# Fitting a minibinder to a helical surface of a DUF1311 protein

A helical surface that mixes nonpolar and charged side chains poses an awkward chemical problem. A binder can gain by covering the nonpolar groups, but it pays for taking water away from any charge it leaves unpaired. Our target, a DUF1311 domain-containing protein from Cyanobacteriota, has such a surface, and our binder is a helical protein of 72 residues.

Target sequence: MQANSANSSSQSNPRSGAIDCSNPQTQQEMNQCAAQGYENADRELQAMYQQMQGQMSDNARSQLETAQKEWVEFRTAECHLEAKANEGGSMYPTVLYRCMERVTRDRMKQLQEQVNVKRQIVN

Starting binder: MKIDGYSEEELFEQFRIQVRYHRRRRLLEDDDDDDETIERLEAEARRLIKEEMAAGGSLEGLKREFRAILAA

At the outset, the binder's helix 1 lays Ile17, Gln18 and Tyr21 against the target's Phe74, with Leu27 and Leu28 farther along, near the target's Gln114. The binder's Tyr6 (N-terminal loop), Gln14 (helix 1) and Leu59 (helix 3) gather around the target's Leu81.

Every structure and binding effect described here is computed, not measured. Each step edits the current lead, initially the starting binder, and is compared with it. Only edits that rank better are carried forward.

## Leu81 and its neighbours

Step 1, Y6F, leaves the ranking about the same and is not kept. The binder's Tyr6 rests on the target's Leu81 and Lys84, and phenylalanine offers the same ring without the hydroxyl. The variant has no reliably modelled pose, so its contacts cannot be compared.

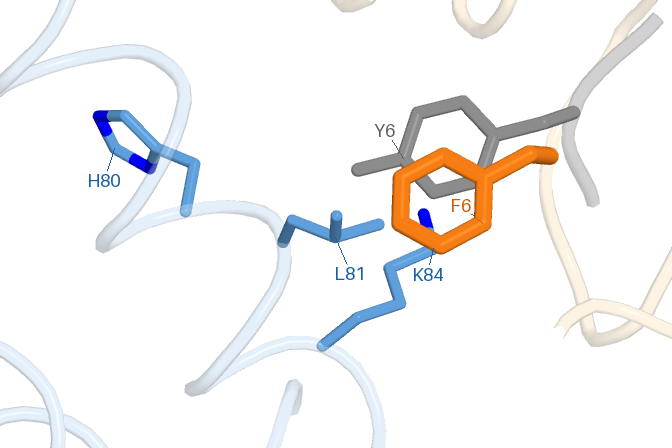
Y6F near the target's His80, Leu81 and Lys84, with the old side chain in gray, the new one in orange and target residues in blue. The close-ups each come from a single predicted structure, whose polar contacts are dashed; some don't hold up in repeat predictions, and the text doesn't count them.

Step 2, K63R, ranks better and becomes the current lead. On the binder's helix 3, Lys63 only grazes the target's Leu81 and Glu82, whereas Arg63 packs against both and forms a salt bridge with Glu78. The charge is unchanged, so the gain probably comes from arginine's longer reach and its flat guanidinium group, which pairs well with carboxylates.

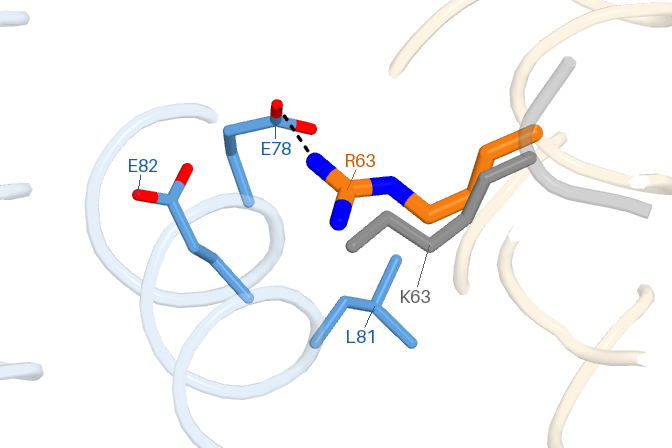
K63R with the target's Glu78, Leu81 and Glu82.

## Along the binder's helix 1

Step 3, Y6F+H22P+L27R+E29A, comes out far behind in the prediction, with no dependable pose. In the current lead, the binder's His22 brushes the target's Phe74, Leu27 rests on the target's Gln114, and Glu29 has no lasting contact. Proline lacks the backbone NH that a helix needs, making H22P a natural suspect, although the edits cannot be separated.

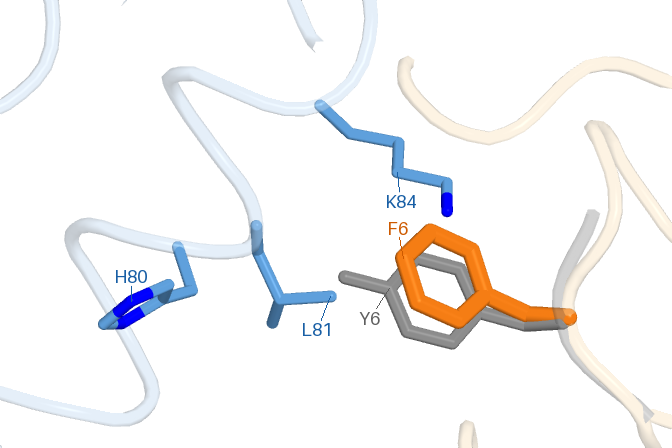
Y6F near the target's His80, Leu81 and Lys84, with the variant laid onto the earlier design's pose.

Step 4, E13K+R26W, is expected to hurt. The binder's Glu13 lies near the target's Glu73, so a lysine might seem to relieve a repulsion, while the tryptophan replaces an arginine with no regular partner. The pose is too uncertain to show what either new side chain does.

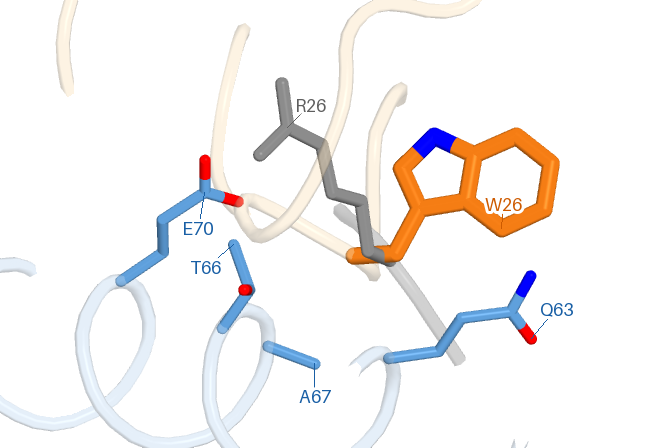
R26W near the target's Gln63, Thr66, Ala67 and Glu70, with the variant laid onto the earlier design's pose.

Step 5, R16Q+L28T, ranks worse. The binder's Arg16 has no stable contact, but its Leu28 packs against the target's Val115 and Lys118. Threonine offers less nonpolar surface and suits a helix less well, which may matter, though no trustworthy pose is available to check.

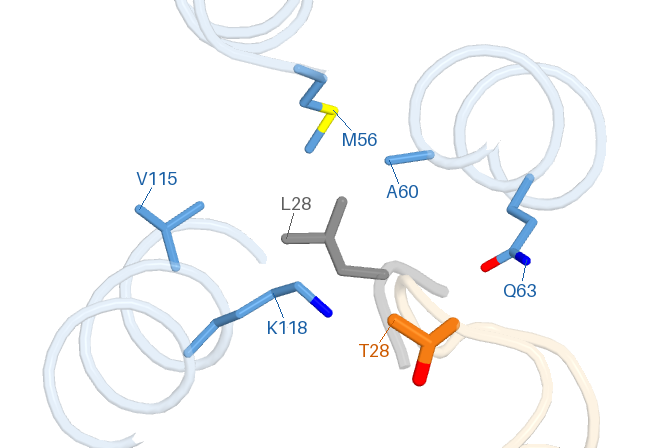
L28T with the target's Met56, Ala60, Gln63, Val115 and Lys118.

Step 6, E9D+Y21W, comes out ahead in the prediction and becomes the current lead. The binder's Tyr21 packs on the target's Trp71 and Phe74 and hydrogen-bonds to Arg107 and Gln110. Trp21 gives up those bonds but spreads across the target's Ala67, Glu70, Trp71, Phe74 and Arg107. The pose shifts, and the binder's Arg24 now reaches Ala67. Since binder position 9 stays clear of the target, the broader ring is the likelier cause, though it is not tested alone.

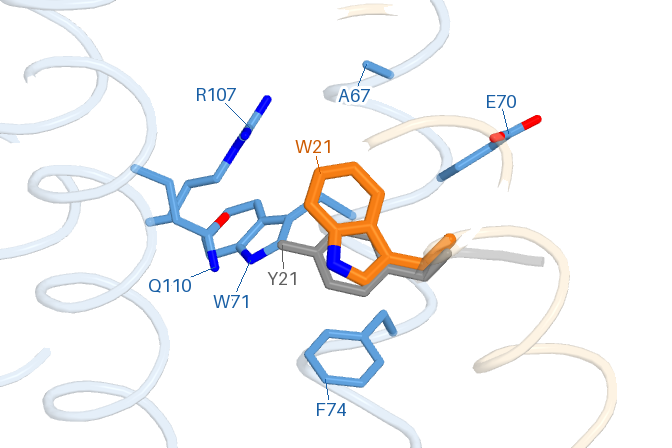
Y21W among the target's Ala67, Glu70, Trp71, Phe74, Arg107 and Gln110.

Step 7, I17L+L28I, ranks far worse. In the current lead, the binder's Ile17 sits on the target's Glu73, Phe74 and Ala77, and the binder's Leu28 on Ala67 and Gln114. Both edits merely move a branch point, yet no convincing pose results. Shape may matter at one or both positions as much as hydrophobicity does.

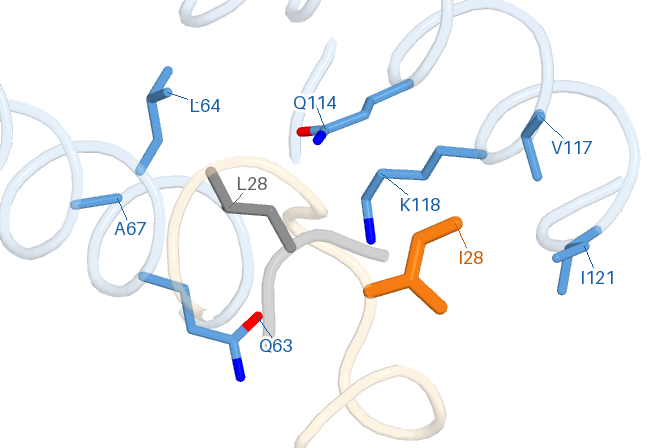
L28I with target residues including Leu64, Ala67, Gln114 and Lys118.

Step 8, Q14L+W21Y+R40E+A71R, is expected to hurt greatly. The binder's Leu14 adds the target's Ala77 to its contact with Leu81, and binder positions 40 and 71 remain off the interface. Tyr21 regains a hydrogen bond to the target's Gln110 but lets go of Ala67, Glu70 and Arg107. That lost coverage is a plausible cause, though the charge changes could contribute.

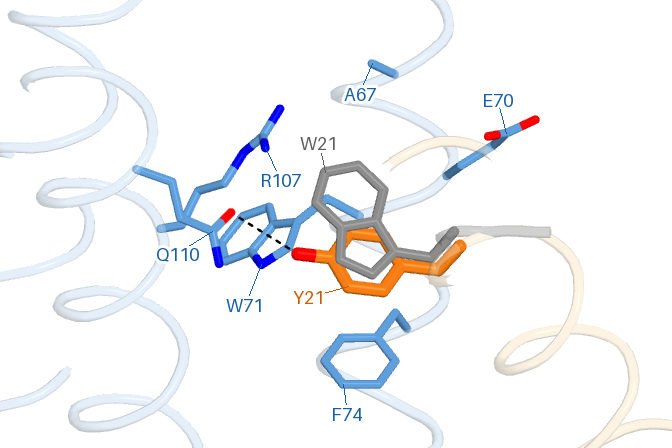
W21Y among the target's Ala67, Glu70, Trp71, Phe74, Arg107 and Gln110.

Step 9, I17F+R24M, falls far behind in the prediction. The binder's Arg24 packs on the target's Ala67 and forms a salt bridge with Glu70, which neutral methionine cannot do. Phenylalanine may also be too bulky for the place Ile17 occupies. With the pose unresolved, both explanations remain conjecture.

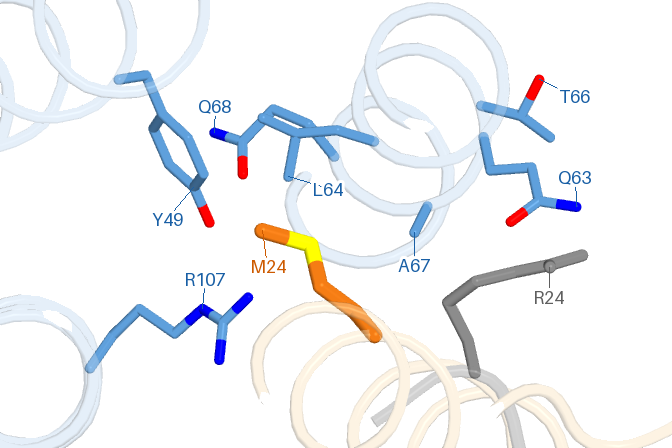
R24M with target residues including Leu64, Thr66, Ala67 and Arg107.

## The binder's N-terminal loop and the surface around Ala77

Step 10, Y6W+R63K, ranks far worse. The binder's Trp6 touches the target's Leu81 and Lys84 just as tyrosine does, so the larger ring finds no new partner. Meanwhile Arg63, which in the current lead bridges to the target's Glu78 and Glu82, becomes a lysine with no lasting contact. Step 2 suggests that this reversal explains at least part of the drop.

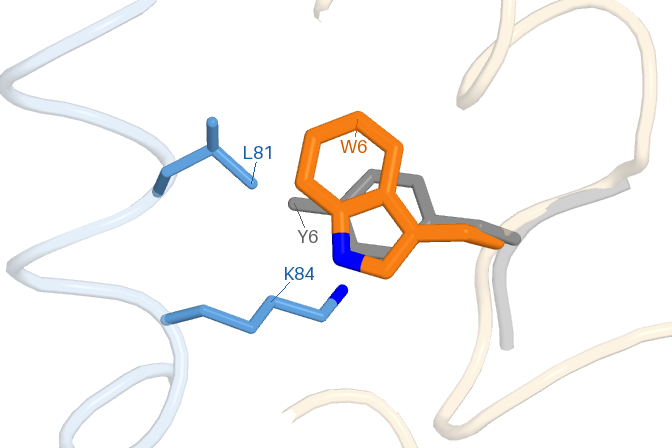
Y6W beside the target's Leu81 and Lys84, with the old binder laid onto the new pose.

Step 11, Y6Q+Q14M+R25M+E29A, is expected to hurt badly, and the binder cannot be placed with confidence. The edits remove the binder's ring from the target's Leu81 and Lys84, alter another contact with Leu81, and replace charged side chains that skim the target's Gln110 and Gln114. Losing the ring may be costly, but no single edit can be blamed.

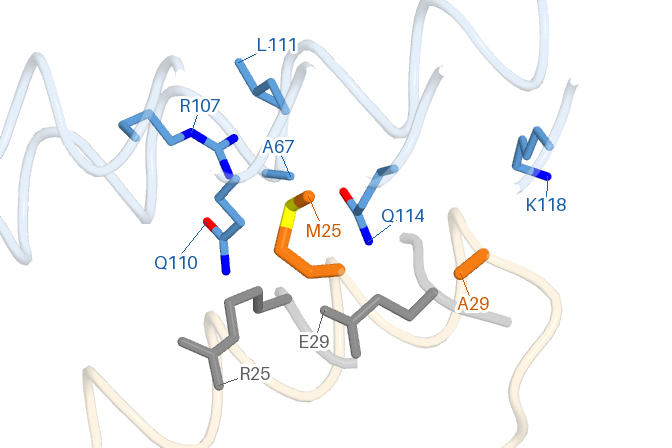
R25M and E29A with target residues including Arg107, Gln110 and Gln114.

Step 12, Y6F+Q14I+W21Y+E29I, comes out behind in the prediction. The binder's Phe6 keeps the tyrosine's contacts, Ile14 adds the target's Ala77, and Ile29 settles on the target's Gln114. However, Tyr21 again covers less than tryptophan, despite its hydrogen bond to Gln110, and the binder's Arg63 stops packing on Glu82. The added nonpolar contacts apparently do not make up for these losses.

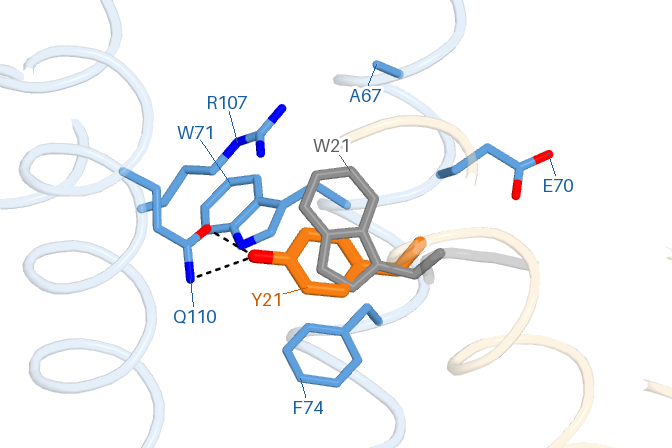
W21Y with the target's Ala67, Glu70, Trp71, Phe74, Arg107 and Gln110.

Step 13, Y6F+Q18I, is expected to help and gives a new current lead. The binder's Phe6 stays on the target's Leu81 and Lys84. Ile18 keeps the glutamine's contact with the target's Phe74 but sheds its hydrogen bond to Glu78, and the binder's Ile17 slips off Phe74. A nonpolar side chain may suit that ring better, especially as the binder's Arg63 already pairs with Glu78, but this step cannot divide the credit.

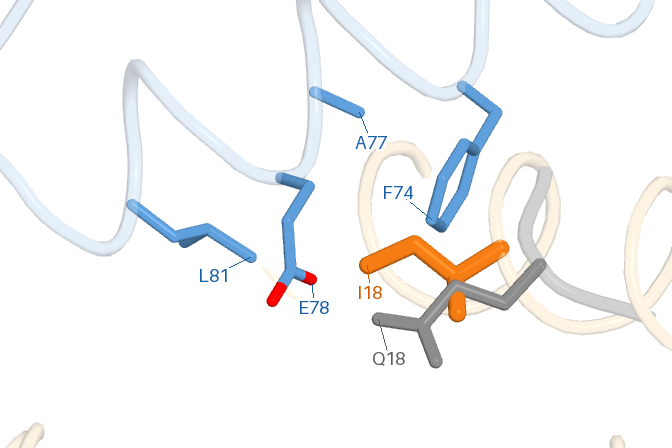
Q18I with the target's Phe74, Ala77, Glu78 and Leu81.

Step 14, Q14I+D33V+T37V+G57K, ranks better, and all four edits pass into the current lead. The binder's Gln14 by now touches the target's Ala77 and Leu81, and Ile14 meets the same partners with a wholly nonpolar side chain, plausibly a better match. The other edits lie off the interface, in the binder's loops and helix 2, and could act through its fold or overall charge.

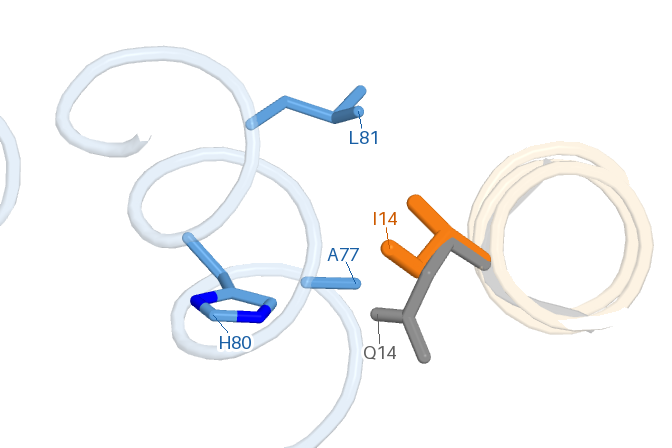
Q14I with the target's Ala77, His80 and Leu81.

## The rim and the supporting scaffold

Step 15, R25L, comes out behind in the prediction. The binder's Arg25 scarcely reaches the target's Gln110, and Leu25 packs against it, but the binder's Phe15 loses its contact with the target's Leu81. Leucine against a polar amide probably earns too little to offset a disturbance elsewhere.

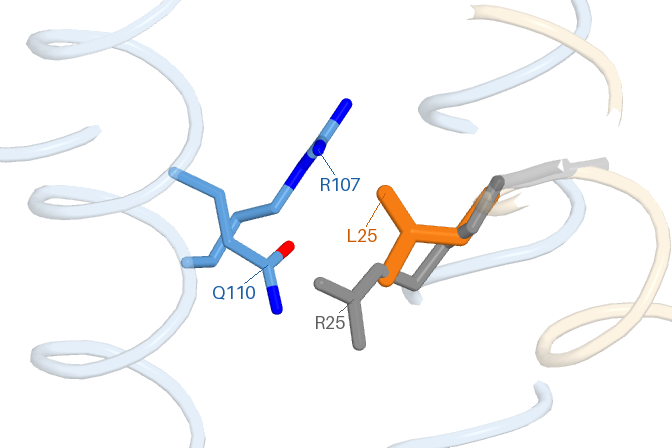
R25L near the target's Arg107 and Gln110.

Step 16, K2E+K50R, ranks far worse. Neither binder position, in the N-terminal loop or helix 2, holds on to the target before or after. The binder's Arg20 stops packing on the target's Glu70, and added negative charge may be unwelcome at an acidic site, but the contacts do not explain so large a drop.

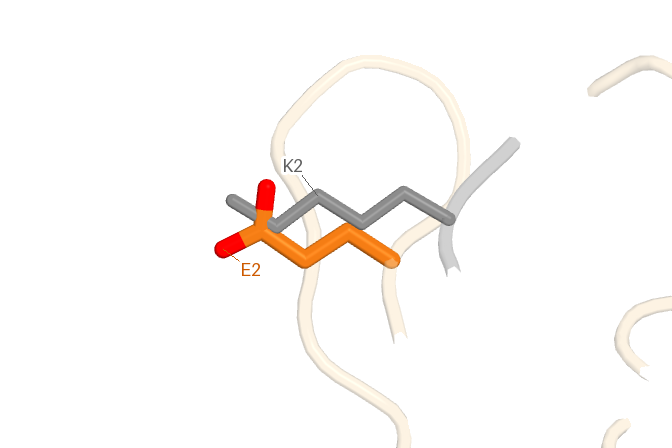
K2E, with no target residue close enough to be drawn.

Step 17, I69L, makes no real difference to the prediction, and the current lead stays. Neither side chain at this position on the binder's helix 3 engages the target, so the exchange of isomers has little to disturb at the interface.

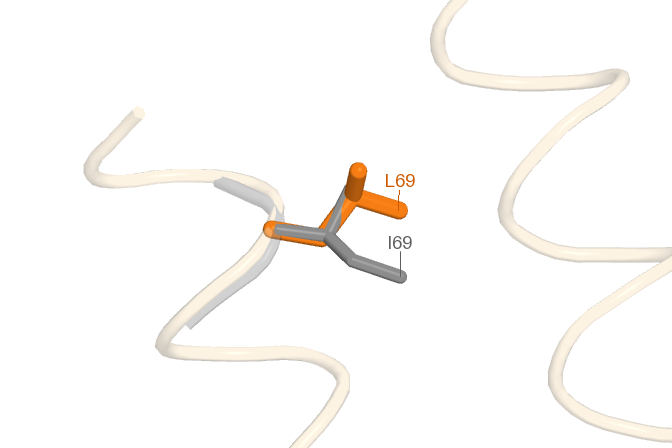
I69L, with no target residue near enough to be shown.

## From Glu70 to Lys84

Step 18, R20V+R63K, is expected to hurt severely. The binder's Arg20 packs on the target's Glu70 and forms a salt bridge with Glu73, while Val20 reaches neither. Lys63 keeps only the target's Leu81, abandoning Glu78 and Glu82, and the binder's Trp21 and Arg24 both lift off Ala67. Leaving these glutamates unpaired is the likely cost, although the share of each edit is unknown.

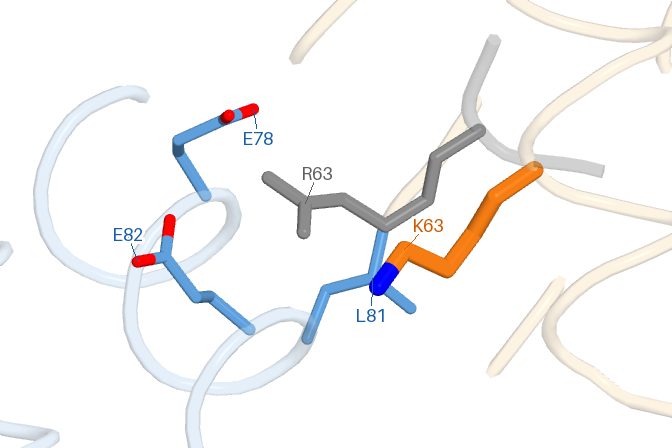
R63K with the target's Glu78, Leu81 and Glu82.

Step 19, F6Y, ranks worse. In the current lead, the binder's Phe6 touches the target's His80 as well as Leu81 and Lys84. Tyr6 loses His80, and the binder's Arg20 loses its hold on Glu70 and Glu73. The hydroxyl may nudge the binder out of position. Since the opposite edit is neutral in step 1, the preference for phenylalanine seems to depend on the surrounding interface.

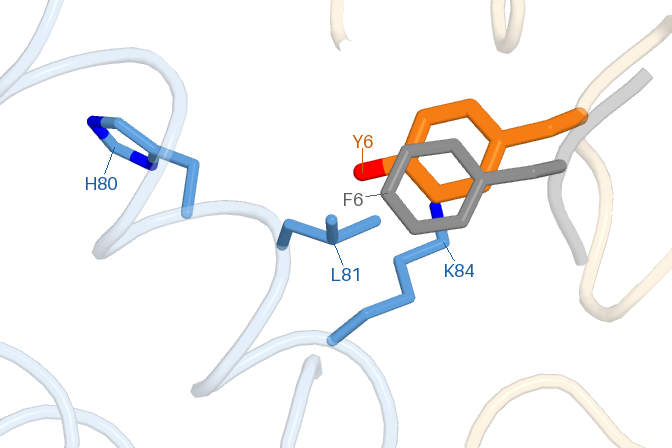
F6Y with the target's His80, Leu81 and Lys84.

## What this target asks of a binder

The best design is the one from step 14, carrying Y6F+E9D+Q14I+Q18I+Y21W+D33V+T37V+G57K+K63R. It ranks far better than the start, and its interface is predicted with confidence.

Final binder: MKIDGFSEDELFEIFRIIVRWHRRRRLLEDDDVDDEVIERLEAEARRLIKEEMAAGKSLEGLRREFRAILAA

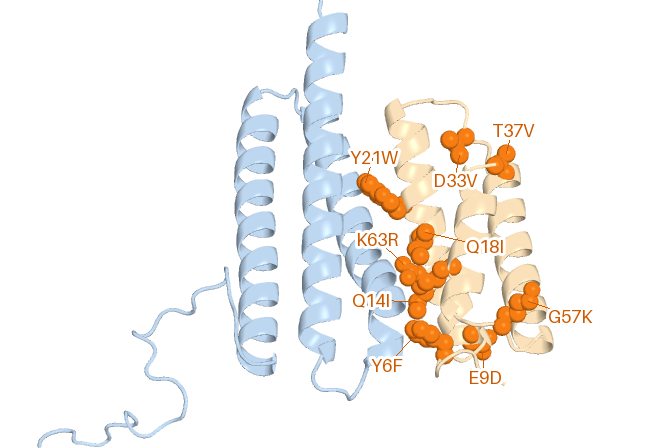
The whole final complex, with the target in pale blue, the binder in pale orange and side chains that differ from the start as orange spheres.

The predictions favor a nonpolar strip along the target's helix. The binder's Trp21 covers the area around the target's Trp71 and Phe74, Ile18 meets Phe74, and Ile17 and Ile14 lie against Ala77. The binder's Phe6, Ile14, Phe15 and Leu59 surround the target's Leu81. Phenylalanine at position 6 is tested alone and preferred in the finished interface, while support for Trp21, Ile14 and Ile18 comes from combined edits.

Beside that strip, the predictions favor arginines facing the target's glutamates: the binder's Arg24 with Glu70, Arg20 with Glu73, and Arg63 with Glu78 and Glu82. The evidence is clearest at position 63, where lysine is a poorer substitute despite its equal charge.

They disfavor leucine at binder position 25 on the polar rim and, less certainly because other edits come along, tyrosine at 21, reshaping Ile17, removing Arg20 or Arg24, and proline within helix 1. On this surface, well-fitted nonpolar packing is expected to be worth the loss of a hydrogen bond, provided the neighbouring glutamates keep their partners.